# Nanobody variants against a Caudoviricetes DNA binding protein

The target is a DNA binding protein from unclassified Caudoviricetes, possibly a single domain of it.

Target sequence: MSEQTPYPQNRRLADARDDILTVHEFLDWCESQDIVLATPDDRDRLVKISEDTVTLVERSFGIDSAAVEAERRAMLESLRRPA

Starting nanobody, numbered sequentially along the chain: EVQLVESGGGLVQPGGSLRLSCAASGSISNTIVKAWYRQAPGKGRELVAGIYRSGYLDYADSVKGRFTISRDNAKNTLYLQMNSLRPEDTAVYYCAFKIVYSVSSRPELYWGQGTLVTVSS

Backbone model:
Amino acid sequence: MSEQTPYPQNRRLADARDDILTVHEFLDWCESQDIVLATPDDRDRLVKISEDTVTLVERSFGIDSAAVEAERRAMLESLRRPA
Amino acid sequence: EVQLVESGGGLVQPGGSLRLSCAASGSISNTIVKAWYRQAPGKGRELVAGIYRSGYLDYADSVKGRFTISRDNAKNTLYLQMNSLRPEDTAVYYCAFKIVYSVSSRPELYWGQGTLVTVSS
Repeated sequence: MSEQTPYPQNRRLADARDDILTVHEFLDWCESQDIVLATPDDRDRLVKISEDTVTLVERSFGIDSAAVEAERRAMLESLRRPA
Repeated sequence: EVQLVESGGGLVQPGGSLRLSCAASGSISNTIVKAWYRQAPGKGRELVAGIYRSGYLDYADSVKGRFTISRDNAKNTLYLQMNSLRPEDTAVYYCAFKIVYSVSSRPELYWGQGTLVTVSS
């Protein structure tokens, strides 16, 4: 199935677009309320997450941000080739 | 390229009304928040009102009941109806869109040039 789809990560991203935008709306609202995402460290103290929020959100949808970027580079390279 | 152009500012007496408009163009389809900010002389920029993509409305306490934010998605235009204006509303008003340009991009604020509102006798 996905072998015939040359850019499967970007396809997953496009299919989830509206949901991903909704999560970004929620995170923006959290910021406006001084609510931050945090995880426990090795001593059970809450520490603000260091992961980029774009990467975190994509990961929650089963999307690998590095693969998305690699596919985008491949798309741009294919546009420089004759049709 | 995103461009935001405000209009509708001017001089008005206390108790008067103005309607601000913000015309948006460019790659704006992934906008998650559309907002008006203002900056009074010698002060920082502050949120006046925002409208989320979902329709949720956020108003600064100082303007609740007096100002109304609205949008026309077909015209890519954001509005601010300002009623019962007071001298402390005097500021440059800025339109701002927070946009996720690519779904894998960090949300970023894009700003207009501002429009001056002066409330004075």

All structures and binding outcomes here are computed predictions, not laboratory measurements.

## I28T and S105R

Against the target, this double mutant is predicted to perform better than the starting nanobody. In CDR3, S105 only grazes target V54, whereas R105 packs against target D52, forms a salt bridge with it, and makes backbone hydrogen bonds with target T53 and V54. Binder V103 also gains packing on target R72. Position 28, in CDR1, has no stable contact before or after. Arginine suits the acidic loop residue D52, but neither replacement can be credited separately. Both are carried forward as the parent sequence.

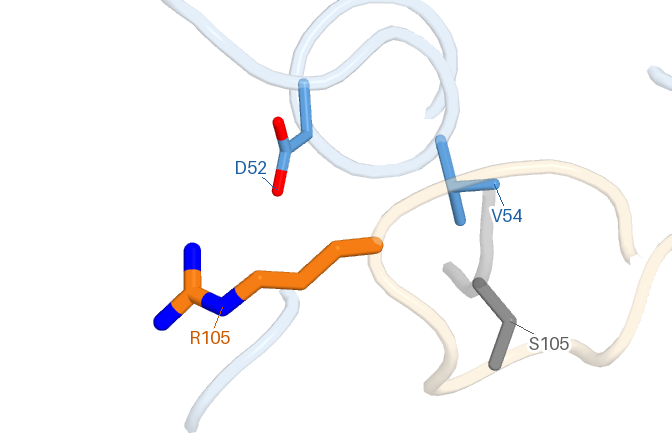
S105R near target D52 and V54, with the old binder laid onto the new pose, the old side chain gray, the new one orange and target residues blue. Throughout, dashed lines are the polar contacts of just the one model drawn; the text follows the consensus of the predictions, so the two can differ.

## S54A

In complex with the target, S54A is predicted to bind about as favorably as the parent sequence. S54, in CDR2, hydrogen-bonds to target E25 through both backbone and side chain. Alanine keeps only the backbone bond, and binder V103 loses its packing on target R72. The hydroxyl appears dispensable, but the parent keeps serine.

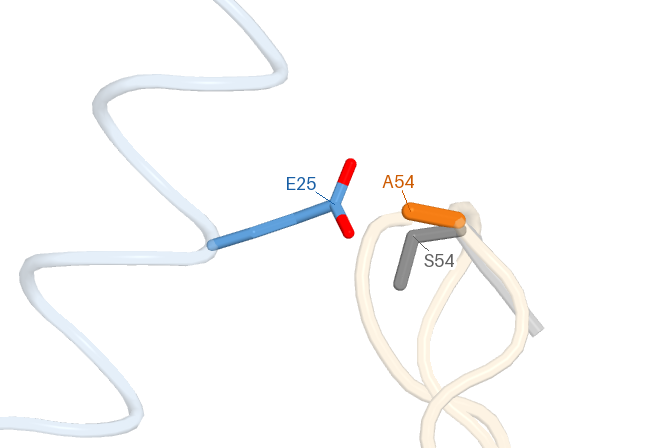
S54A beside target E25.

## P107R

P107R is a large predicted loss for binding and is dropped. In the parent, this CDR3 proline lightly touches target H24, T53 and V54; with arginine, the complex cannot be modelled reliably. Such light contacts hardly explain the loss. Proline may hold the loop in shape, or the site may lack room for a long, charged side chain.

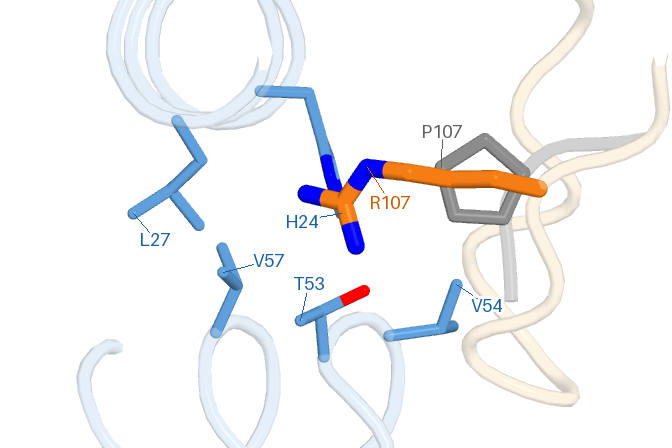
P107R laid onto the earlier design's pose, near target H24, L27, T53, V54 and V57.

## I32L and S102K

This mutant is predicted to perform far worse than the parent sequence, and both replacements are discarded. I32, in CDR1, normally packs against target L21, H24 and E25, while S102, in CDR3, rests on target L13 and hydrogen-bonds to target R72. The mutant has no dependable binding arrangement. Leucine's different branching could spoil the fit, or lysine could repel R72; their effects cannot be separated.

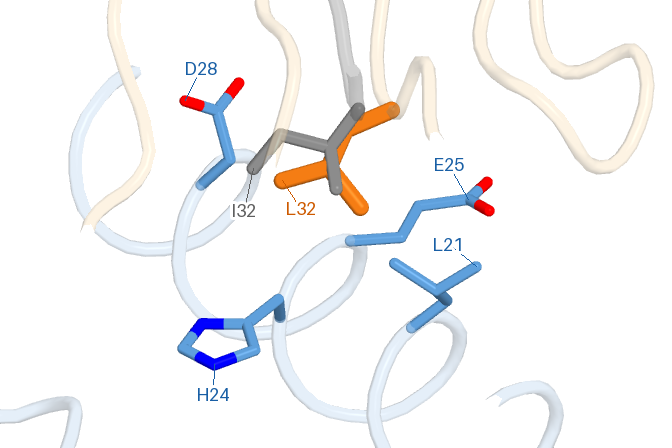
I32L among target L21, H24, E25 and D28.

## N30H

N30H is predicted to bind less favorably than the parent sequence and is not kept. N30, in CDR1, hydrogen-bonds to target R17 and packs against target L21. Histidine preserves both interactions and adds packing on R17, while binder V103 loses its contact with target R72. The local contacts do not explain the decline, though the larger ring may shift the binder.

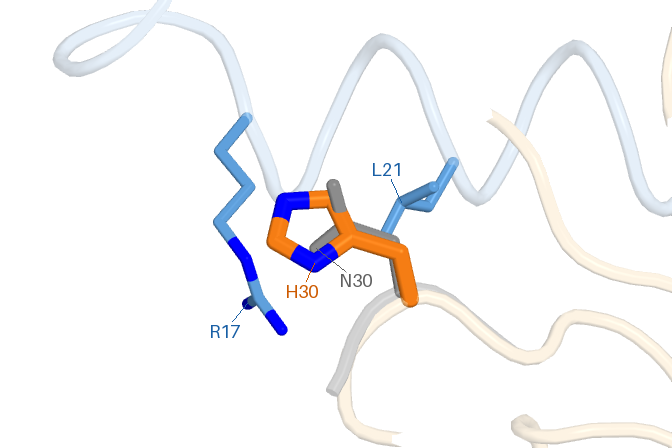
N30H beside target R17 and L21.

## Y52F

Y52F is a predicted loss for binding, so tyrosine stays. Y52, in CDR2, packs against target E25 and D28 and hydrogen-bonds to D28. Phenylalanine retains only the E25 packing. Binder K98 gains packing on D28, and binder V103 loses it on target R72. A ring without its hydroxyl is probably a poor neighbor for these acidic residues.

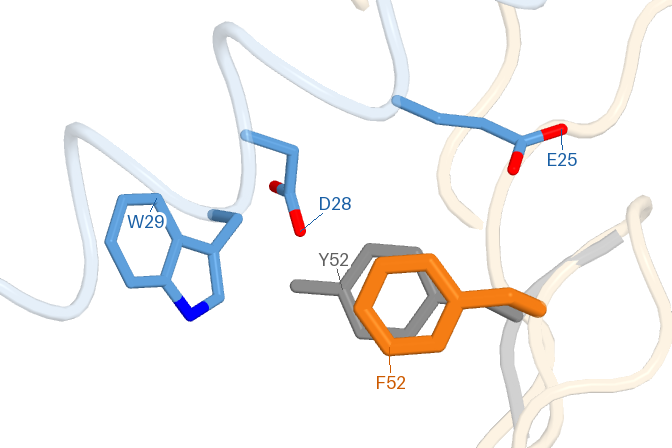
Y52F near target E25, D28 and W29.

## N30V

Against the target, N30V is expected to perform far worse than the parent sequence and is discarded. Where asparagine contacts target R17 and L21, valine yields no trustworthy model of the complex. Its side chain cannot hydrogen-bond, but histidine keeps that bond and still falls short, so shape may matter more. Valine branches next to the backbone and could restrict how CDR1 turns.

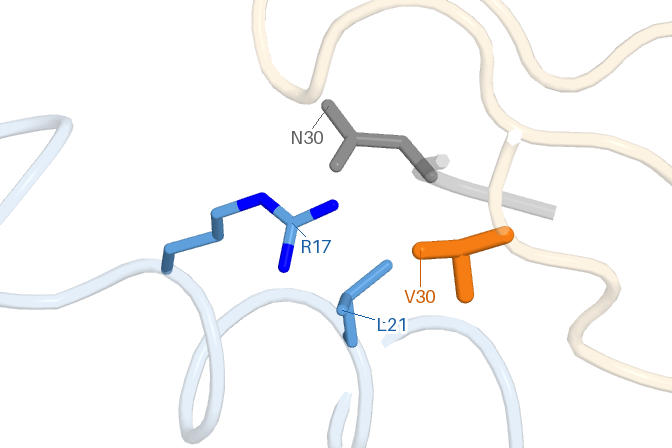
N30V beside target R17 and L21.

## S54R and V103I

In the modelled complex, this mutant is expected to bind about as favorably as the parent sequence. R54 keeps the backbone bond to target E25, exchanges serine's side-chain bond for a salt bridge, and packs on target T22 and E25. In CDR3, V103 packs against target V68, E69 and R72, but I103 retains only R72. Binder Y52 adds a hydrogen bond to the backbone of target W29, and binder P107 packs on target H24. The replacements may each be neutral or may cancel out. Neither is kept.

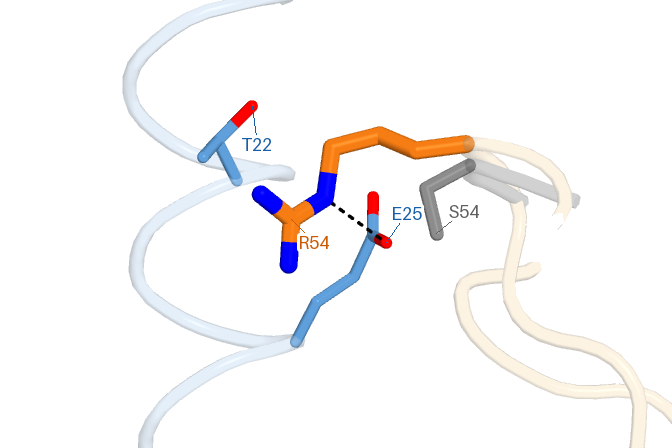
S54R beside target T22 and E25.

## Y52F and R53F

Together, Y52F and R53F are a large predicted loss, with no reliable bound structure, and are dropped. In the parent's CDR2, Y52 hydrogen-bonds to target D28, while R53 forms salt bridges with target D18 and E25 and packs on target L21 and E25. Two phenylalanines offer this acidic surface neither charge nor side-chain hydrogen bonds. Y52F alone is less damaging, which suggests that R53F adds to the harm.

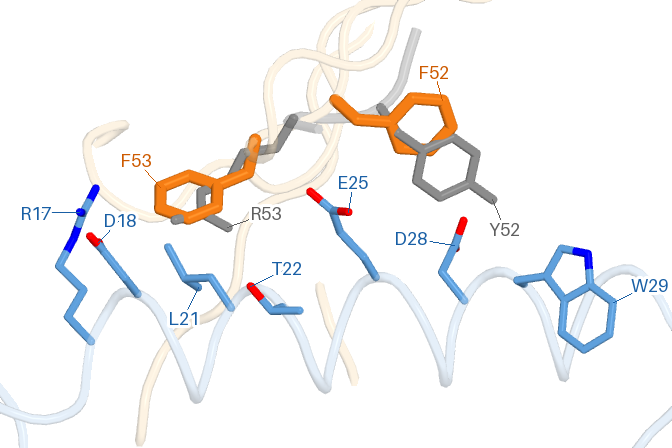
R53F and Y52F near target R17, D18, L21, T22, E25, D28 and W29.

## R105S

Against the target, R105S is predicted to perform on par with the parent sequence. Restoring serine removes the salt bridge with target D52 but preserves packing on D52 and the backbone bonds to target T53 and V54. The salt bridge therefore seems to add little, and the earlier gain from I28T with S105R cannot simply be assigned to it. The parent retains R105.

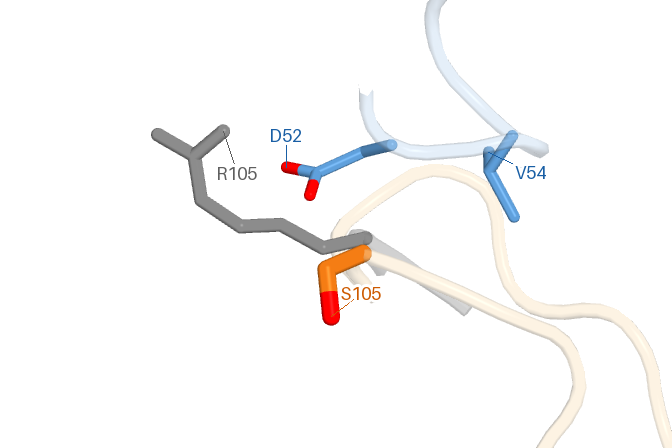
R105S beside target D52 and V54.

## Y52G

Y52G is predicted to bind more favorably than the parent sequence and is carried forward. Glycine gives up tyrosine's packing and its hydrogen bond to target D28, and only brushes target E25. Binder R53 exchanges its packing and salt bridge with E25 for a backbone hydrogen bond, and binder V103 loses packing on target R72. These contacts do not readily explain a gain. Since phenylalanine does worse than tyrosine, the ring may carry a cost that the hydroxyl partly offsets, while removing it lets CDR2 settle differently.

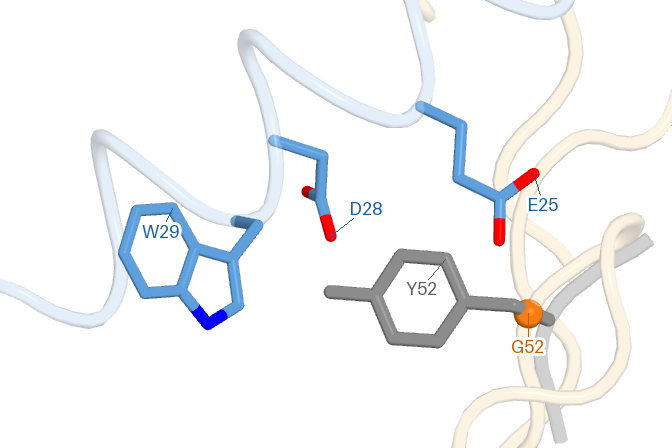
Y52G near target E25, D28 and W29.

## R53K

R53K is a large predicted loss for binding and is not adopted. Lysine keeps the packing on target L21 and the backbone bond to target E25, but loses the salt bridge with target D18. It also avoids arginine's close approach to the like-charged target R17, evidently without enough benefit. Positive charge alone seems insufficient: reaching D18 probably takes arginine's longer side chain and broad guanidinium group.

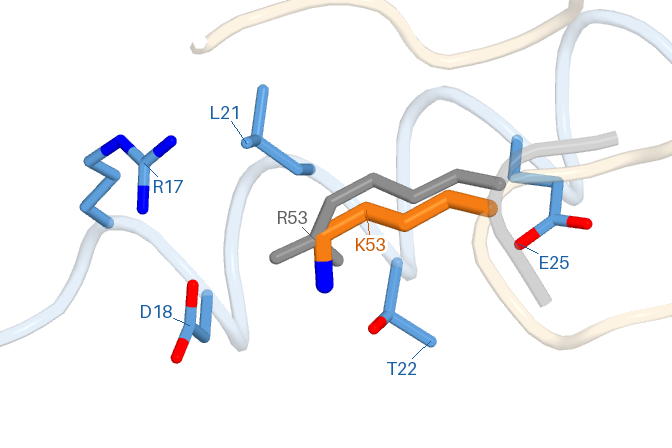
R53K among target R17, D18, L21, T22 and E25.

## S54W and Y56N

This CDR2 mutant is predicted to perform far worse than the parent sequence, and neither replacement is kept. In the current parent, S54 hydrogen-bonds to target E25, while Y56 packs on E25 and hydrogen-bonds to target D28. The mutant cannot be placed on the target with confidence. Tryptophan may be too bulky, or asparagine too short to take over from tyrosine; either could be responsible.

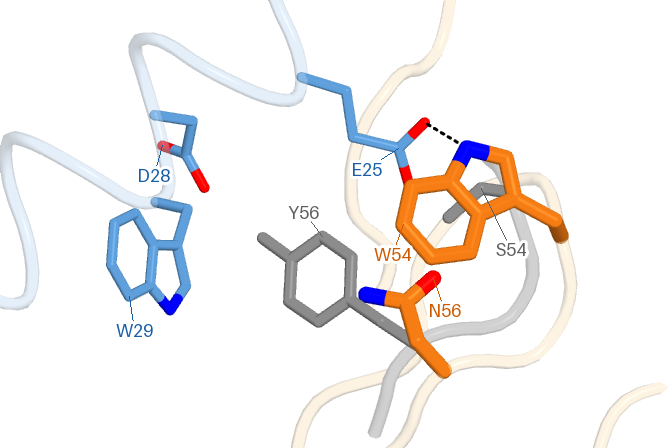
S54W and Y56N near target E25, D28 and W29.

## Y101P

In the modelled complex, Y101P is expected to bind far more favorably than the parent sequence and is carried forward. Y101, in CDR3, only skims target V54, and proline makes no lasting contact. The changes lie in its neighbors: binder S102 and V103 gain backbone hydrogen bonds to target R72. Binder R105 gains packing on target L13, giving up its packing on target D52 and its backbone bond to target T53. Proline restricts backbone rotation, so it plausibly holds CDR3 in a shape that presents its backbone to R72.

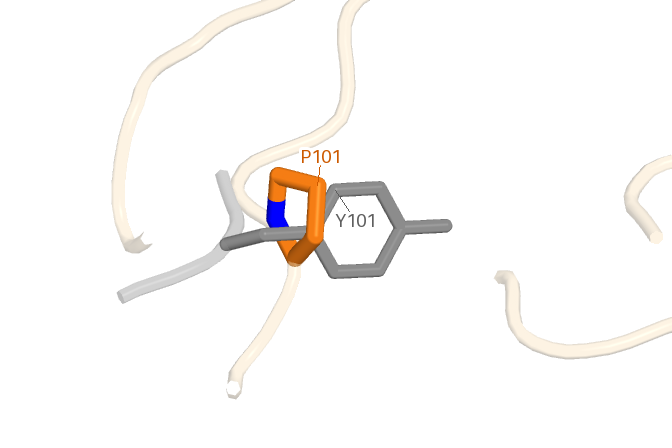
Y101P, with the old binder laid onto the new pose and no target residue close enough to draw.

## Y56T and K98R

Y56T with K98R is predicted to be roughly neutral, and the parent sequence stands. Y56 now packs on target W29, whereas threonine makes only glancing contact with target E25. In CDR3, K98 forms salt bridges with target D28 and E31; arginine keeps the bridge and packing with D28 but loses E31. The W29 and E31 contacts thus appear dispensable, at least in this combination.

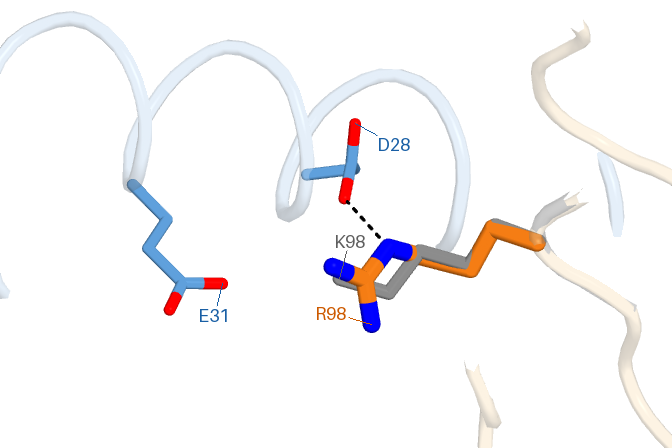
K98R beside target D28 and E31.

## V103S

Against the target, V103S is expected to perform far worse than the parent sequence, so valine stays. The backbone hydrogen bond from position 103 to target R72 disappears, leaving serine without a stable contact, and binder K98 loses its salt bridge with target E31. Serine has the same backbone groups, so valine probably helps position them. That fits the earlier tolerance of similarly branched isoleucine, although it was paired with S54R.

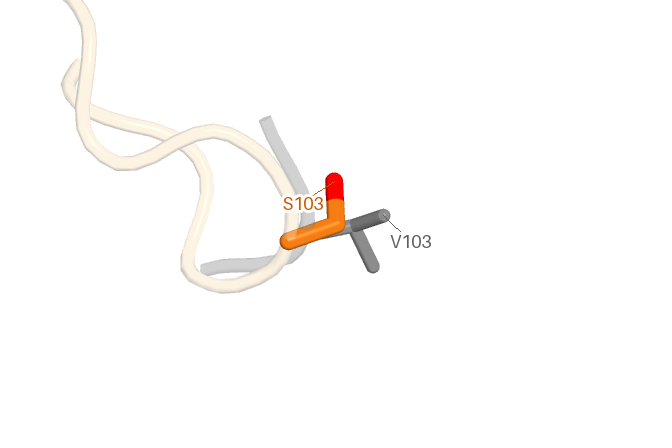
V103S, with the old binder laid onto the new pose and no target residue near enough to draw.

## N30G

N30G is computed to bind about as favorably as the parent sequence and is not adopted. Glycine loses asparagine's hydrogen bond and packing, staying only loosely against target R17 and L21. Binder S29 loses its backbone bond to R17, binder V100 gains one, and binder R53 no longer lies close to R17's charge. Asparagine and glycine both readily adopt turn conformations that are harder for histidine and especially valine, so backbone shape may be what this position needs.

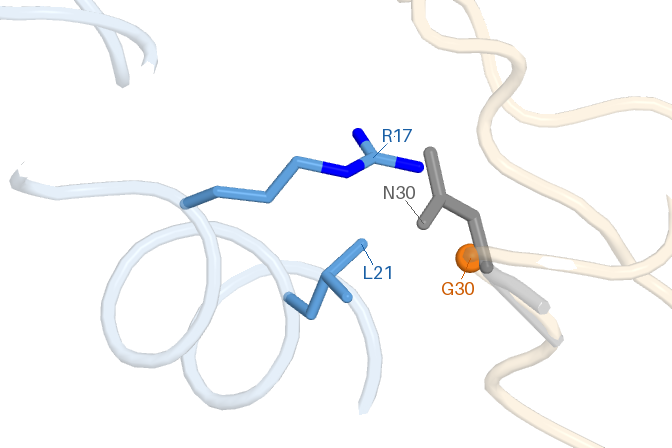
N30G beside target R17 and L21.

## S29T

S29T is predicted to be about neutral for binding, and serine is retained. Both residues hydrogen-bond to target R17 through the CDR1 backbone. That bond needs no particular side chain, which probably explains why an extra methyl group makes little difference.

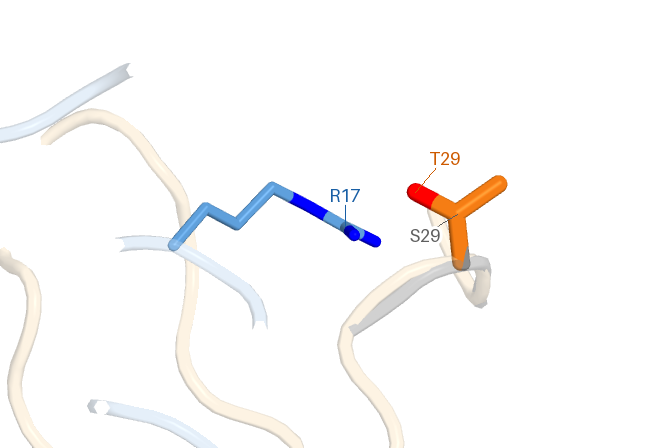
S29T beside target R17.

## R106Q

Against the target, R106Q is predicted to perform far worse than the parent sequence and is discarded. R106, in CDR3, forms a salt bridge with target D52 and packs on target V54. With the shorter, uncharged glutamine, no dependable complex emerges. This suggests that R106 anchors CDR3 to the target's loop, unlike the dispensable bridge that R105 makes to D52 in an earlier parent.

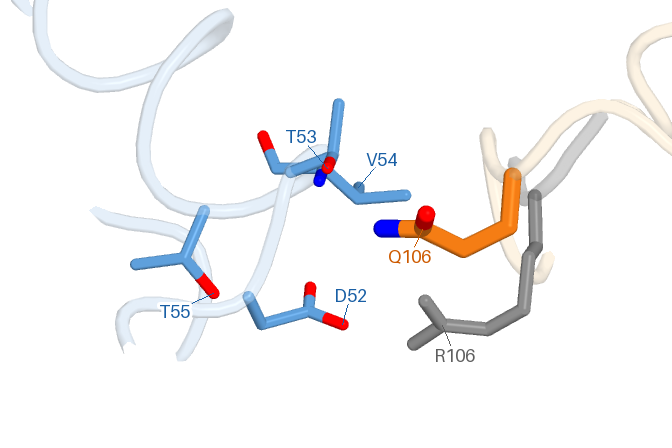
R106Q laid onto the earlier design's pose, near target D52, T53, V54 and T55.

## The resulting design

The best design overall carries I28T, Y52G, Y101P and S105R. It is predicted to bind far better than the starting nanobody, with a confidently modelled interface.

Final sequence: EVQLVESGGGLVQPGGSLRLSCAASGSTSNTIVKAWYRQAPGKGRELVAGIGRSGYLDYADSVKGRFTISRDNAKNTLYLQMNSLRPEDTAVYYCAFKIVPSVSRRPELYWGQGTLVTVSS

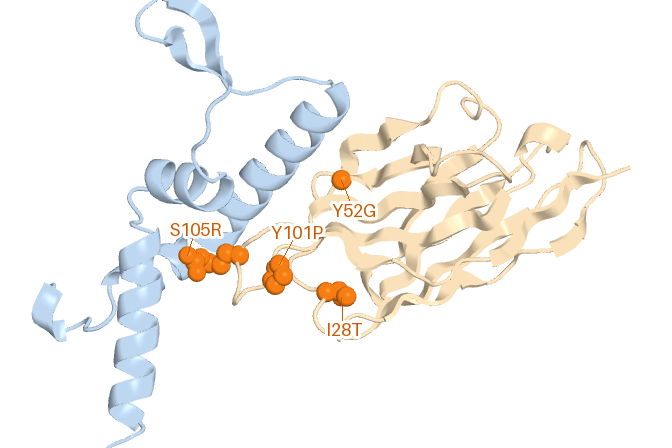
The whole final complex, with the target pale blue, the binder pale orange and side chains that differ from the start as orange spheres.

## What the target wants from a binder

The predictions favor positive side chains placed precisely against the target's acidic residues. Binder R53 pairs with target D18 and binder R106 with target D52, and arginine is preferred at both. Binder K98 pairs with target D28, where arginine also appears acceptable. Binder R105 ends up bridging target E58 and E69, though its value there is untested. Nonpolar binder I32 and V100 cover target L21 and H24, with binder P107 also against H24.

Loop shape appears to matter as much as charge. In the binder, the predictions favor proline at 101 and 107, a branched nonpolar residue at 103 to help present the backbone to target R72, glycine at 52, and asparagine or glycine at 30. Binder positions 29 and 54 bond to target R17 and E25 through their backbones and tolerate modest changes.

The replacements predicted to do harm are histidine or valine at 30, phenylalanine at 52, lysine at 53, serine at 103, glutamine at 106 and arginine at 107. The pairs I32L with S102K, Y52F with R53F, and S54W with Y56N are also disfavored. Added contacts alone are a poor guide: both single replacements that improve predicted binding make almost no contact with the target themselves.